Scientist: How does an antibody grip a surface where lysines and glutamates lie among hydrophobic strand residues, beside a proline-rich loop? That is the problem posed by this site on a lipocalin-like protein from Sphingobacterium.

The target is: MKKTIFNLFVLILTFSMVGCKKDQISDKPISERILGKWTFVSQATETLEPPNPPKVKTKPGETGDYIDFRQDGIIYYVINSSDERQDDYKLNGAEIDIDGGTYTIIELTETSFIMRSIEQEDDITYTTTITLRK

The starting antibody Fv is: VH: EVQLVESGGGLVKPGGSLRLSCAASGFDFAFIWMSWVRQTPEKRLEWVATIGSSGDNIYFPDSVQGRFTISRDNAKNSLYLQMNSLRAEDTAVYYCARGIFGIFEDGQDSWGQGTTVTVSS VL: DIVMTQTPLSLSVTPGQPASISCKSSQSLLDRYGDNELNWYLQKPGQSPQLLIYLASDRASGVPDRFSGSGSGTDFTLKISRVEAEDVGVYYCLQGLQWPITFGGGTKVEIK

The two are predicted to dock like this:
Amino acid sequence: MKKTIFNLFVLILTFSMVGCKKDQISDKPISERILGKWTFVSQATETLEPPNPPKVKTKPGETGDYIDFRQDGIIYYVINSSDERQDDYKLNGAEIDIDGGTYTIIELTETSFIMRSIEQEDDITYTTTITLRK
Amino acid sequence: EVQLVESGGGLVKPGGSLRLSCAASGFDFAFIWMSWVRQTPEKRLEWVATIGSSGDNIYFPDSVQGRFTISRDNAKNSLYLQMNSLRAEDTAVYYCARGIFGIFEDGQDSWGQGTTVTVSS
Amino acid sequence: DIVMTQTPLSLSVTPGQPASISCKSSQSLLDRYGDNELNWYLQKPGQSPQLLIYLASDRASGVPDRFSGSGSGTDFTLKISRVEAEDVGVYYCLQGLQWPITFGGGTKVEIK
């Protein structure tokens, strides 16, 4: 199965102290703070298949790559210098659903946006971390 | 900035015990597998222990199995190595490391500065 | 256990000249996903080891492009296209395919 940047779910809630721990804690709701065009910095995928050691593979963003979160619940994005694509997203607290995949917001400041998805398929756990920056 | 700071090394007699600590900062420690790696006086690198992000998935080589215990406290961003029944061949600089299996979310692998353990009569 | 054998044990290089370090494993390091689970580290004098190359050929963040890794299966090579003074130290390979994790014995690189 080829995984896309917005792959399938299985959620584990990470309690990130969004709103508590960062030097740029805002009174604005998360729904406003995620809006706009974020530079795509990287996607890291950890594959865990016991008893094997974990495997980590990282895809760095290319110049001009981005994810743009719009107020109407649509993201527009360019990854790997592709044509611009779009998907629906839905924000539920600190979770973002994109095309059926669920990401937990790990960090959200004025300049840094990190989100993570954990999927389990049989005995294999896939952890995907997307790092964005403004 | 990622920082890993080891402590707890020292001089101990054979059969003794030491507890090493590693304080982590600058990354999401609770989601990262952590390892201990040691460097012998002959400059050989030897893997010592690995612990999964949740505290499950614990692995050791035969040389330390049954004598060493690895643990973590994710609330304190801390990694520990309890070393019992120490032997002269355990003499080494002990490093706390993340990412010995590859690059993580920030694209960096990190090893601490190390703490020295000397086991001698 | 997978035995990792590095050659040469040491290497003395004129500045600006290429260097090549070999790492051979006792079994294939190719995983089921088509990647070689082989990393290269440099330990500079007085420092802890730092990652240079992972998955046999991918450079870690901030590593100059004069470093390159190649090979597959059991035979791997680290190349430095033009050695600089800051490149001195001991180079180690590591296999991450199976437990126990094992390292090569190291290759010391010096400037002559």

Colleague: All the structures and binding effects we discuss are computed predictions, not measurements. Numbering runs sequentially along each chain, without an antibody numbering scheme. Each variant is compared with the reference, the best design so far.

Scientist: I start with light-chain R32G/L55W. R32 in CDR-L1 forms a salt bridge with target E49, and L55 in CDR-L2 rests against target K57. What happens to binding?

Colleague: Predicted binding stays about the same, so the reference stands. The tryptophan covers target K55 and K57, and heavy-chain I103 gains a backbone hydrogen bond with target T58. The E49 bridge disappears, as does one between light-chain D35 and target K57, so gains and losses may cancel.

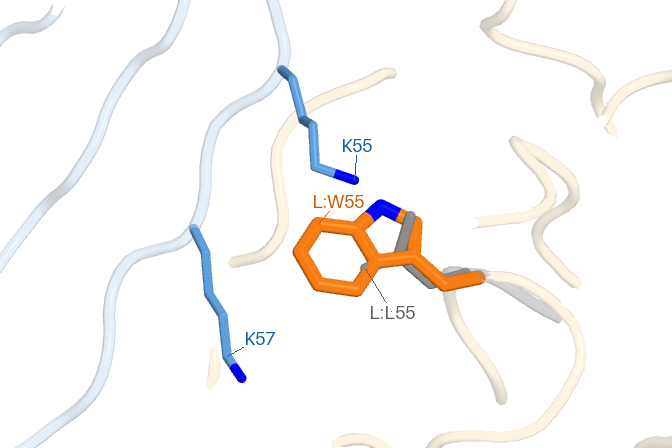
Light-chain L55W beside target K55 and K57, with the old side chain gray, the new one orange and target residues blue. Dashes in these pictures mark polar contacts in a single prediction; the discussion ignores those that don't recur across predictions.

Scientist: Evaluate heavy-chain F101H with light-chain Y54W. F101 in CDR-H3 lies against target P53 and P54, while framework Y54 grazes target T58. Better, worse or equivalent?

Colleague: Equivalent in the prediction, and not kept. The histidine holds only P54, while the tryptophan meets target K57 and T58, perhaps compensating.

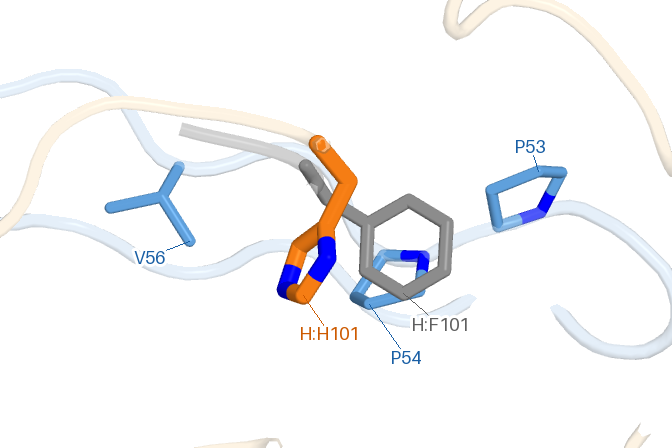
Heavy-chain F101H near target P53, P54 and V56.

Scientist: Does heavy-chain F101M with light-chain D35W lose or gain affinity? F101 touches those prolines, and D35 in CDR-L1 forms salt bridges with target K55 and K57.

Colleague: It is predicted to lose a great deal. No reliable binding arrangement emerges, so the new contacts are unknown. Putting a bulky neutral ring where an acid meets lysines is a plausible cause, though the methionine may contribute.

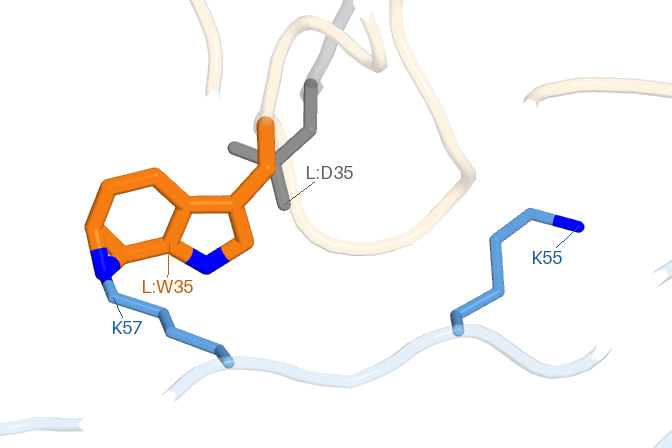
Light-chain D35W with target K55 and K57.

Scientist: What would you anticipate from light-chain Y33W/Q98V? Y33 in CDR-L1 contacts target T47, and Q98 in CDR-L3 skims target P53.

Colleague: Essentially no change in modelled binding, so neither is adopted. The tryptophan keeps T47 and reaches target I124, while the valine stays marginal. The extra contact apparently adds little.

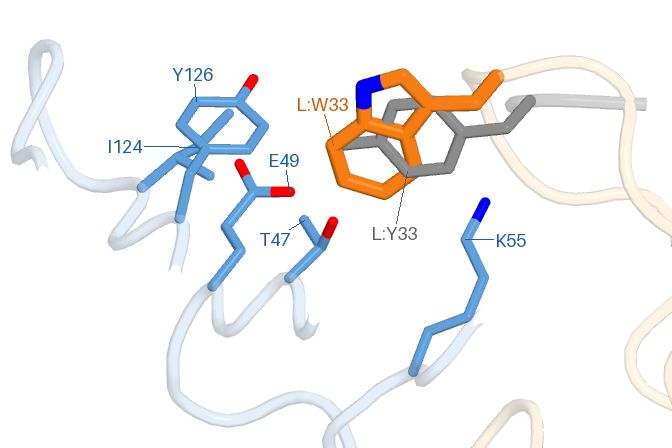
Light-chain Y33W among target T47, E49, K55, I124 and Y126.

Scientist: Suppose I introduce heavy-chain F101Y, at the proline contact, with light-chain L97E. L97 in CDR-L3 just brushes target N52 and P53. What happens?

Colleague: Predicted binding decreases sharply. The tyrosine keeps only target P54, and the glutamate remains at the loop's edge. Histidine loses the same proline contact without an overall penalty, so I suspect the new charge, but the contacts don't settle it.

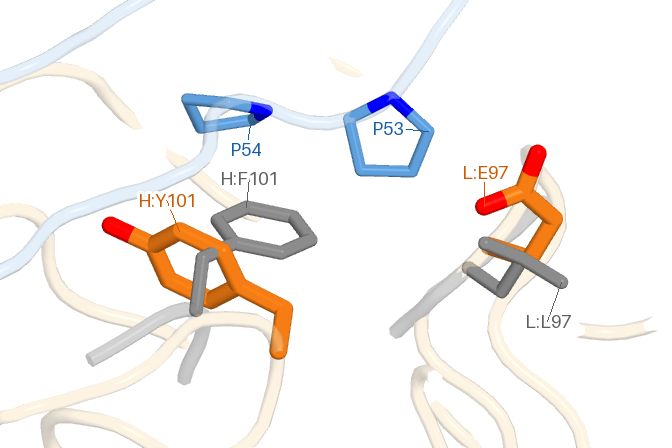
Heavy-chain F101Y and light-chain L97E with target P53 and P54.

Scientist: Is heavy-chain D28G/G102A better, worse or equivalent? D28 in CDR-H1 hardly reaches target T14, and G102 in CDR-H3 grazes target V56.

Colleague: Computed binding is equivalent, and the reference stays. Position 28 has no lasting contact, and the alanine settles against V56, probably too small an addition to matter.

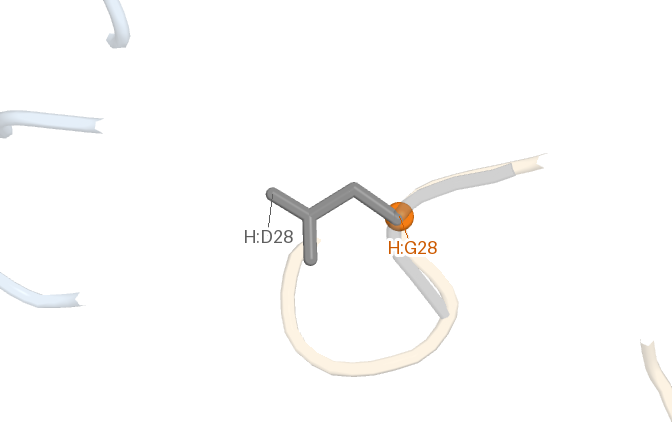
Heavy-chain D28G, with no target residue close enough to draw.

Scientist: Does heavy-chain E105D with light-chain D35Q gain or lose affinity? E105 in CDR-H3 has no stable target partner, while D35 pairs with target K55 and K57.

Colleague: It loses predicted affinity. The antibody shifts, bringing heavy-chain I103 against target V56, but the glutamine only brushes K55. A neutral amide cannot form salt bridges, which likely explains the loss.

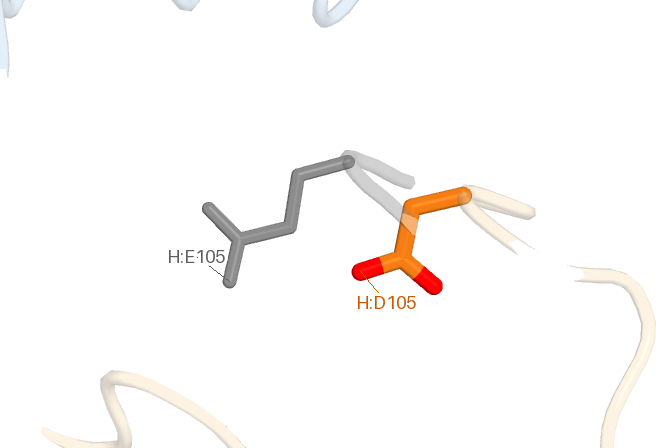
Heavy-chain E105D, with no target residue within drawing distance.

Scientist: What would you expect from heavy-chain F101L/F104Y? In CDR-H3, F101 meets the target prolines and F104 leans on target V56.

Colleague: Essentially no predicted change, so neither carries forward. The leucine lets go of the prolines, while the tyrosine retains V56. In a shifted pose, heavy-chain I103 meets target P54, and heavy-chain E105 touches target K55 and forms a backbone hydrogen bond with V56. These neighbours may make up the difference.

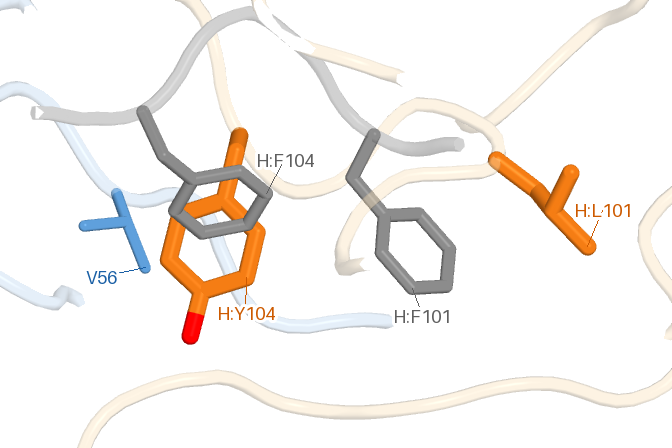
Heavy-chain F101L/F104Y with target V56.

Scientist: Next I introduce heavy-chain S53K/F104G. S53 in CDR-H2 has no consistent target contact, and F104 touches target V56. What happens to binding?

Colleague: Predicted binding increases, and this becomes the reference. The lysine forms a salt bridge with target E46, the glycine gives up V56, and light-chain L55 gains contact with target K55. The new charge pair is an attractive explanation, but removing the ring may also help.

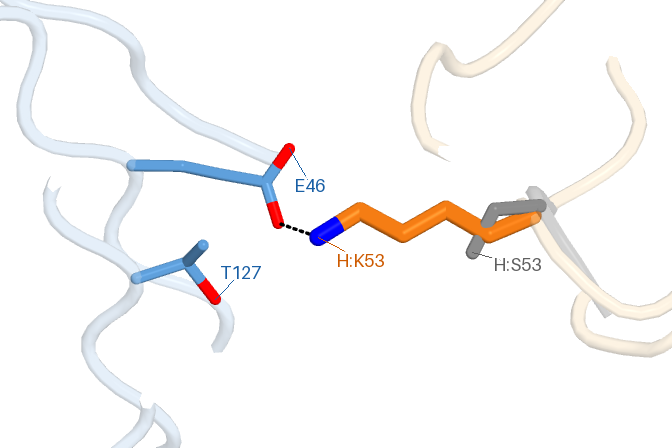
Heavy-chain S53K beside target E46 and T127.

Scientist: Evaluate heavy-chain K53Y/I103H. K53 pairs with target E46, while I103 in CDR-H3 has no regular partner. Better, worse or equivalent?

Colleague: A worse binder, by prediction. The tyrosine lies against target R116, and the histidine finds no partner. The pose moves: heavy-chain F31 gains target I106 and I114, and heavy-chain W33 trades target L48 for a hydrogen bond to E46. That seems insufficient to replace the lost salt bridges, from K53 to E46 and from heavy-chain D28 to R116.

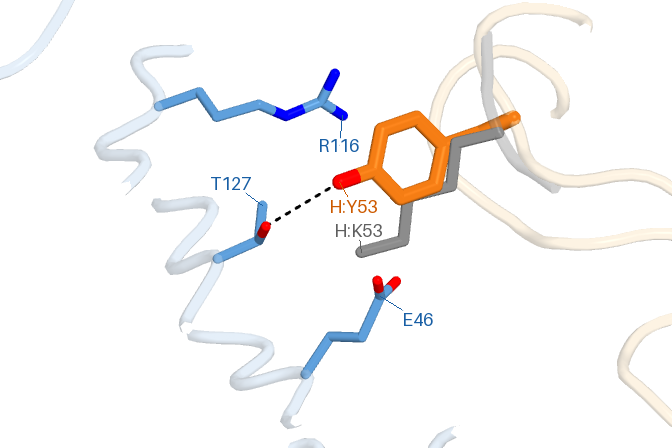
Heavy-chain K53Y with target E46, R116 and T127.

Scientist: Does heavy-chain K53F with light-chain D35E lose or gain affinity? The old residues bridge to target E46 and to target K55 and K57, respectively.

Colleague: It loses heavily in the prediction. The phenylalanine meets target R116, the pose shifts, the same heavy-chain salt bridges vanish, and light-chain Y33 leaves target T47. The glutamate still pairs with both lysines, so the cost may come from losing K53, from accommodating a longer acid, or both.

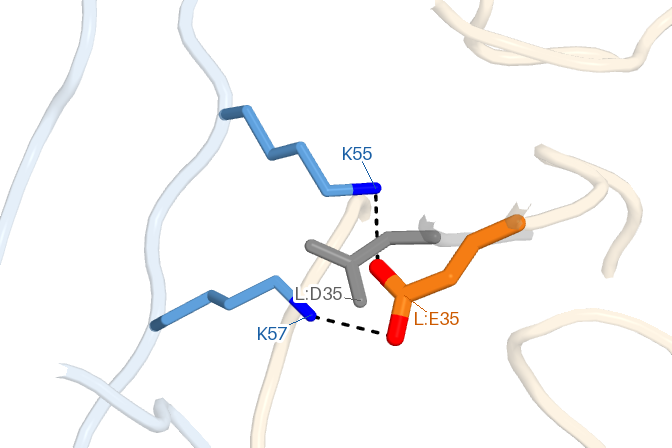
Light-chain D35E beside target K55 and K57.

Scientist: What would you anticipate from heavy-chain D28Q with light-chain E37L? In the reference, D28 bridges to target R116, and E37 in CDR-L1 touches target K55 without a salt bridge.

Colleague: A predicted improvement, making this the reference. The glutamine hydrogen-bonds to target E107, and the leucine lies along K55. As the pose adjusts, heavy-chain F31 gains target I106 and a backbone hydrogen bond to R116, although heavy-chain K53 nears that like-charged arginine and light-chain Y33 leaves target T47. An amide may suit E107 better than an acid, and leucine may suit lysine's hydrocarbon stem, but neither change is isolated.

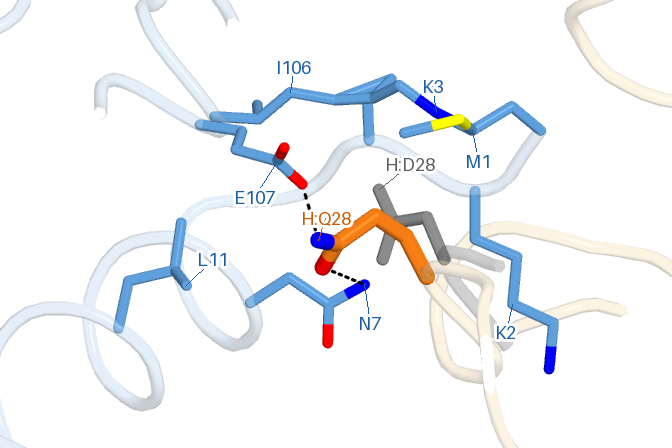
Heavy-chain D28Q with target residues including L11, I106 and E107.

Scientist: What happens if I introduce heavy-chain Q28L/E105S? Q28 has that bond to target E107, and E105 now skims target S42 and T131.

Colleague: Modelled binding stays put, as does the reference. The leucine nestles against target I106, E107 and I114, and the serine makes a backbone hydrogen bond with target T58. These may roughly repay the lost glutamine bond.

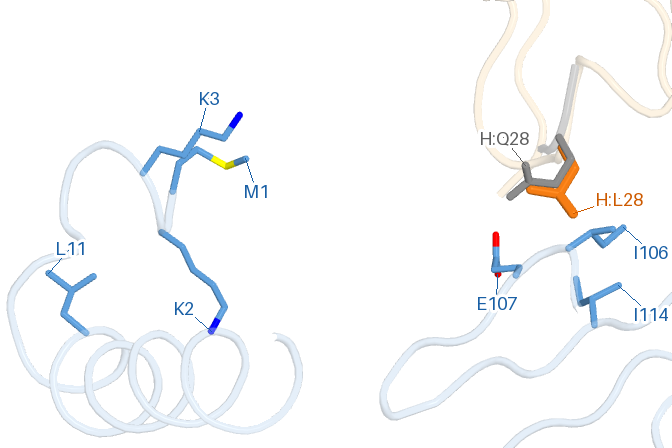
Heavy-chain Q28L with target residues including I106, E107 and I114.

Scientist: Evaluate heavy-chain G107Q with light-chain D35S. G107 in CDR-H3 grazes target T58, while D35 lies against target K55 and K57 and bridges to both.

Colleague: A far worse binder in the prediction. The glutamine has no lasting contact, and the serine scarcely reaches K57. The shifted pose loses hydrogen bonds from heavy-chain F31 to target R116 and from light-chain Y54 to T58. Losing the acid is the likeliest cause, though replacing glycine could also strain CDR-H3.

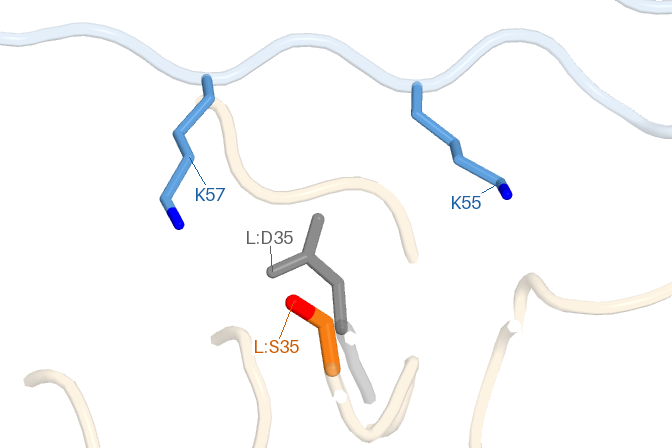
Light-chain D35S near target K55 and K57.

Scientist: Does heavy-chain F101W/E105Q gain or lose affinity? F101 has no persistent target contact in this reference, and E105 only brushes target S42 and T131.

Colleague: Neither gain nor loss is predicted, so it isn't kept. The tryptophan just reaches target P53, and the glutamine rests on target T129. Both contacts appear peripheral.

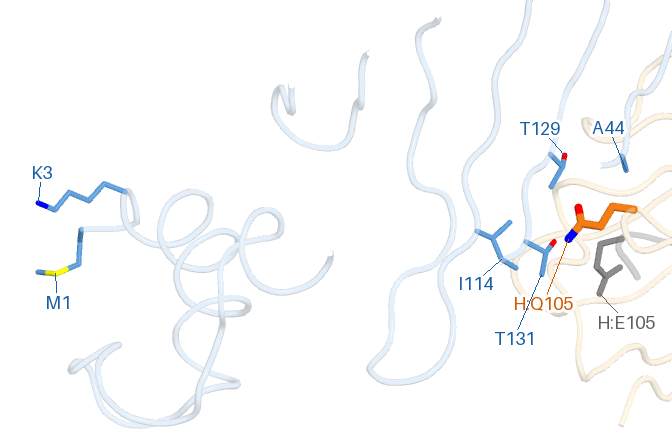
Heavy-chain E105Q with target residues including A44, T129 and T131.

Scientist: What would you expect from heavy-chain E105G with light-chain W99L? E105 has those faint contacts. W99 in CDR-L3 covers target N52 and P53 and hydrogen-bonds to the backbone of target P51.

Colleague: A large predicted decline. The leucine retains only P53, and the glycine skims target S42 and T58. The pose shifts, again breaking the heavy-chain F31 and light-chain Y54 hydrogen bonds, and heavy-chain I103 leaves target V56. Leucine lacks tryptophan's broad ring and NH donor, which probably matters, although glycine may also loosen CDR-H3.

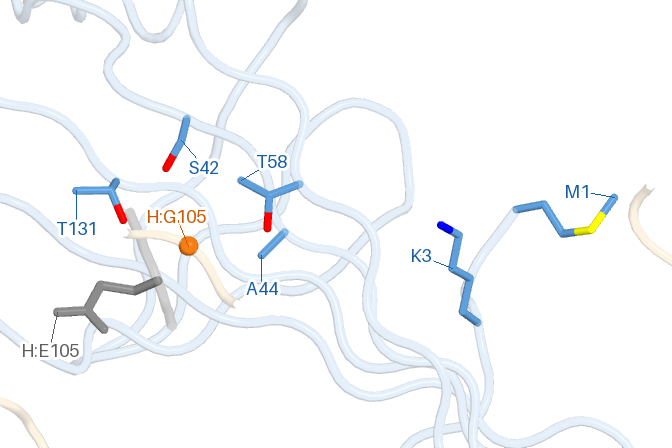
Heavy-chain E105G with target residues including S42, T58 and T131.

Scientist: Which design comes out best overall?

Colleague: The one carrying heavy-chain D28Q/S53K/F104G and light-chain E37L. It is predicted to bind far better than the start, with moderate confidence in the modelled interface.

Its sequence is: VH: EVQLVESGGGLVKPGGSLRLSCAASGFQFAFIWMSWVRQTPEKRLEWVATIGKSGDNIYFPDSVQGRFTISRDNAKNSLYLQMNSLRAEDTAVYYCARGIFGIGEDGQDSWGQGTTVTVSS VL: DIVMTQTPLSLSVTPGQPASISCKSSQSLLDRYGDNLLNWYLQKPGQSPQLLIYLASDRASGVPDRFSGSGSGTDFTLKISRVEAEDVGVYYCLQGLQWPITFGGGTKVEIK

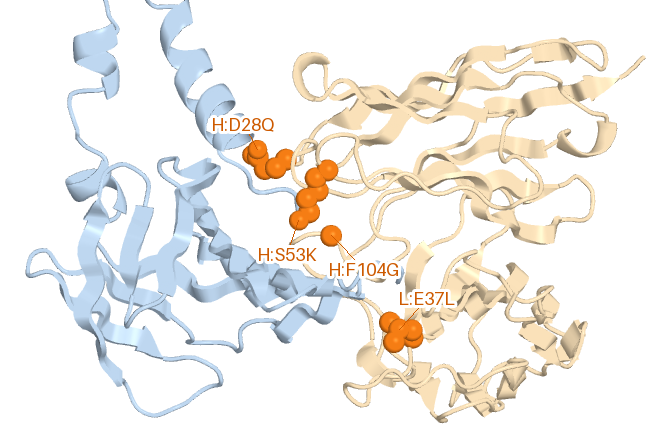
The whole final complex, with the target pale blue, the binder pale orange and side chains that differ from the start as orange spheres.

Scientist: So what does this target want from a binder?

Colleague: The predictions favor matched charges with nonpolar support. Light-chain D31 and D35 supply short acids for the target K55 and K57 patch, flanked by light-chain L37 and L55. Heavy-chain K53 supplies a positive charge for target E46. The target's proline loop suits light-chain W99, a large ring that also donates a hydrogen bond, helped by light-chain I101. Heavy-chain F31 and W33 provide aromatic surfaces for target I106 and R116 and for target L48 and P54, respectively. Near target E107, a neutral residue suits heavy-chain position 28.

The predictions argue against replacing light-chain D35 or W99, putting an aromatic at heavy-chain 53, or placing an acid at light-chain 97. Larger rings at light-chain 33, 54 and 55 bring no evident benefit. Because the changes come in pairs, each preference is an inference, with the most consistent support for keeping light-chain D35 beside the target's lysines.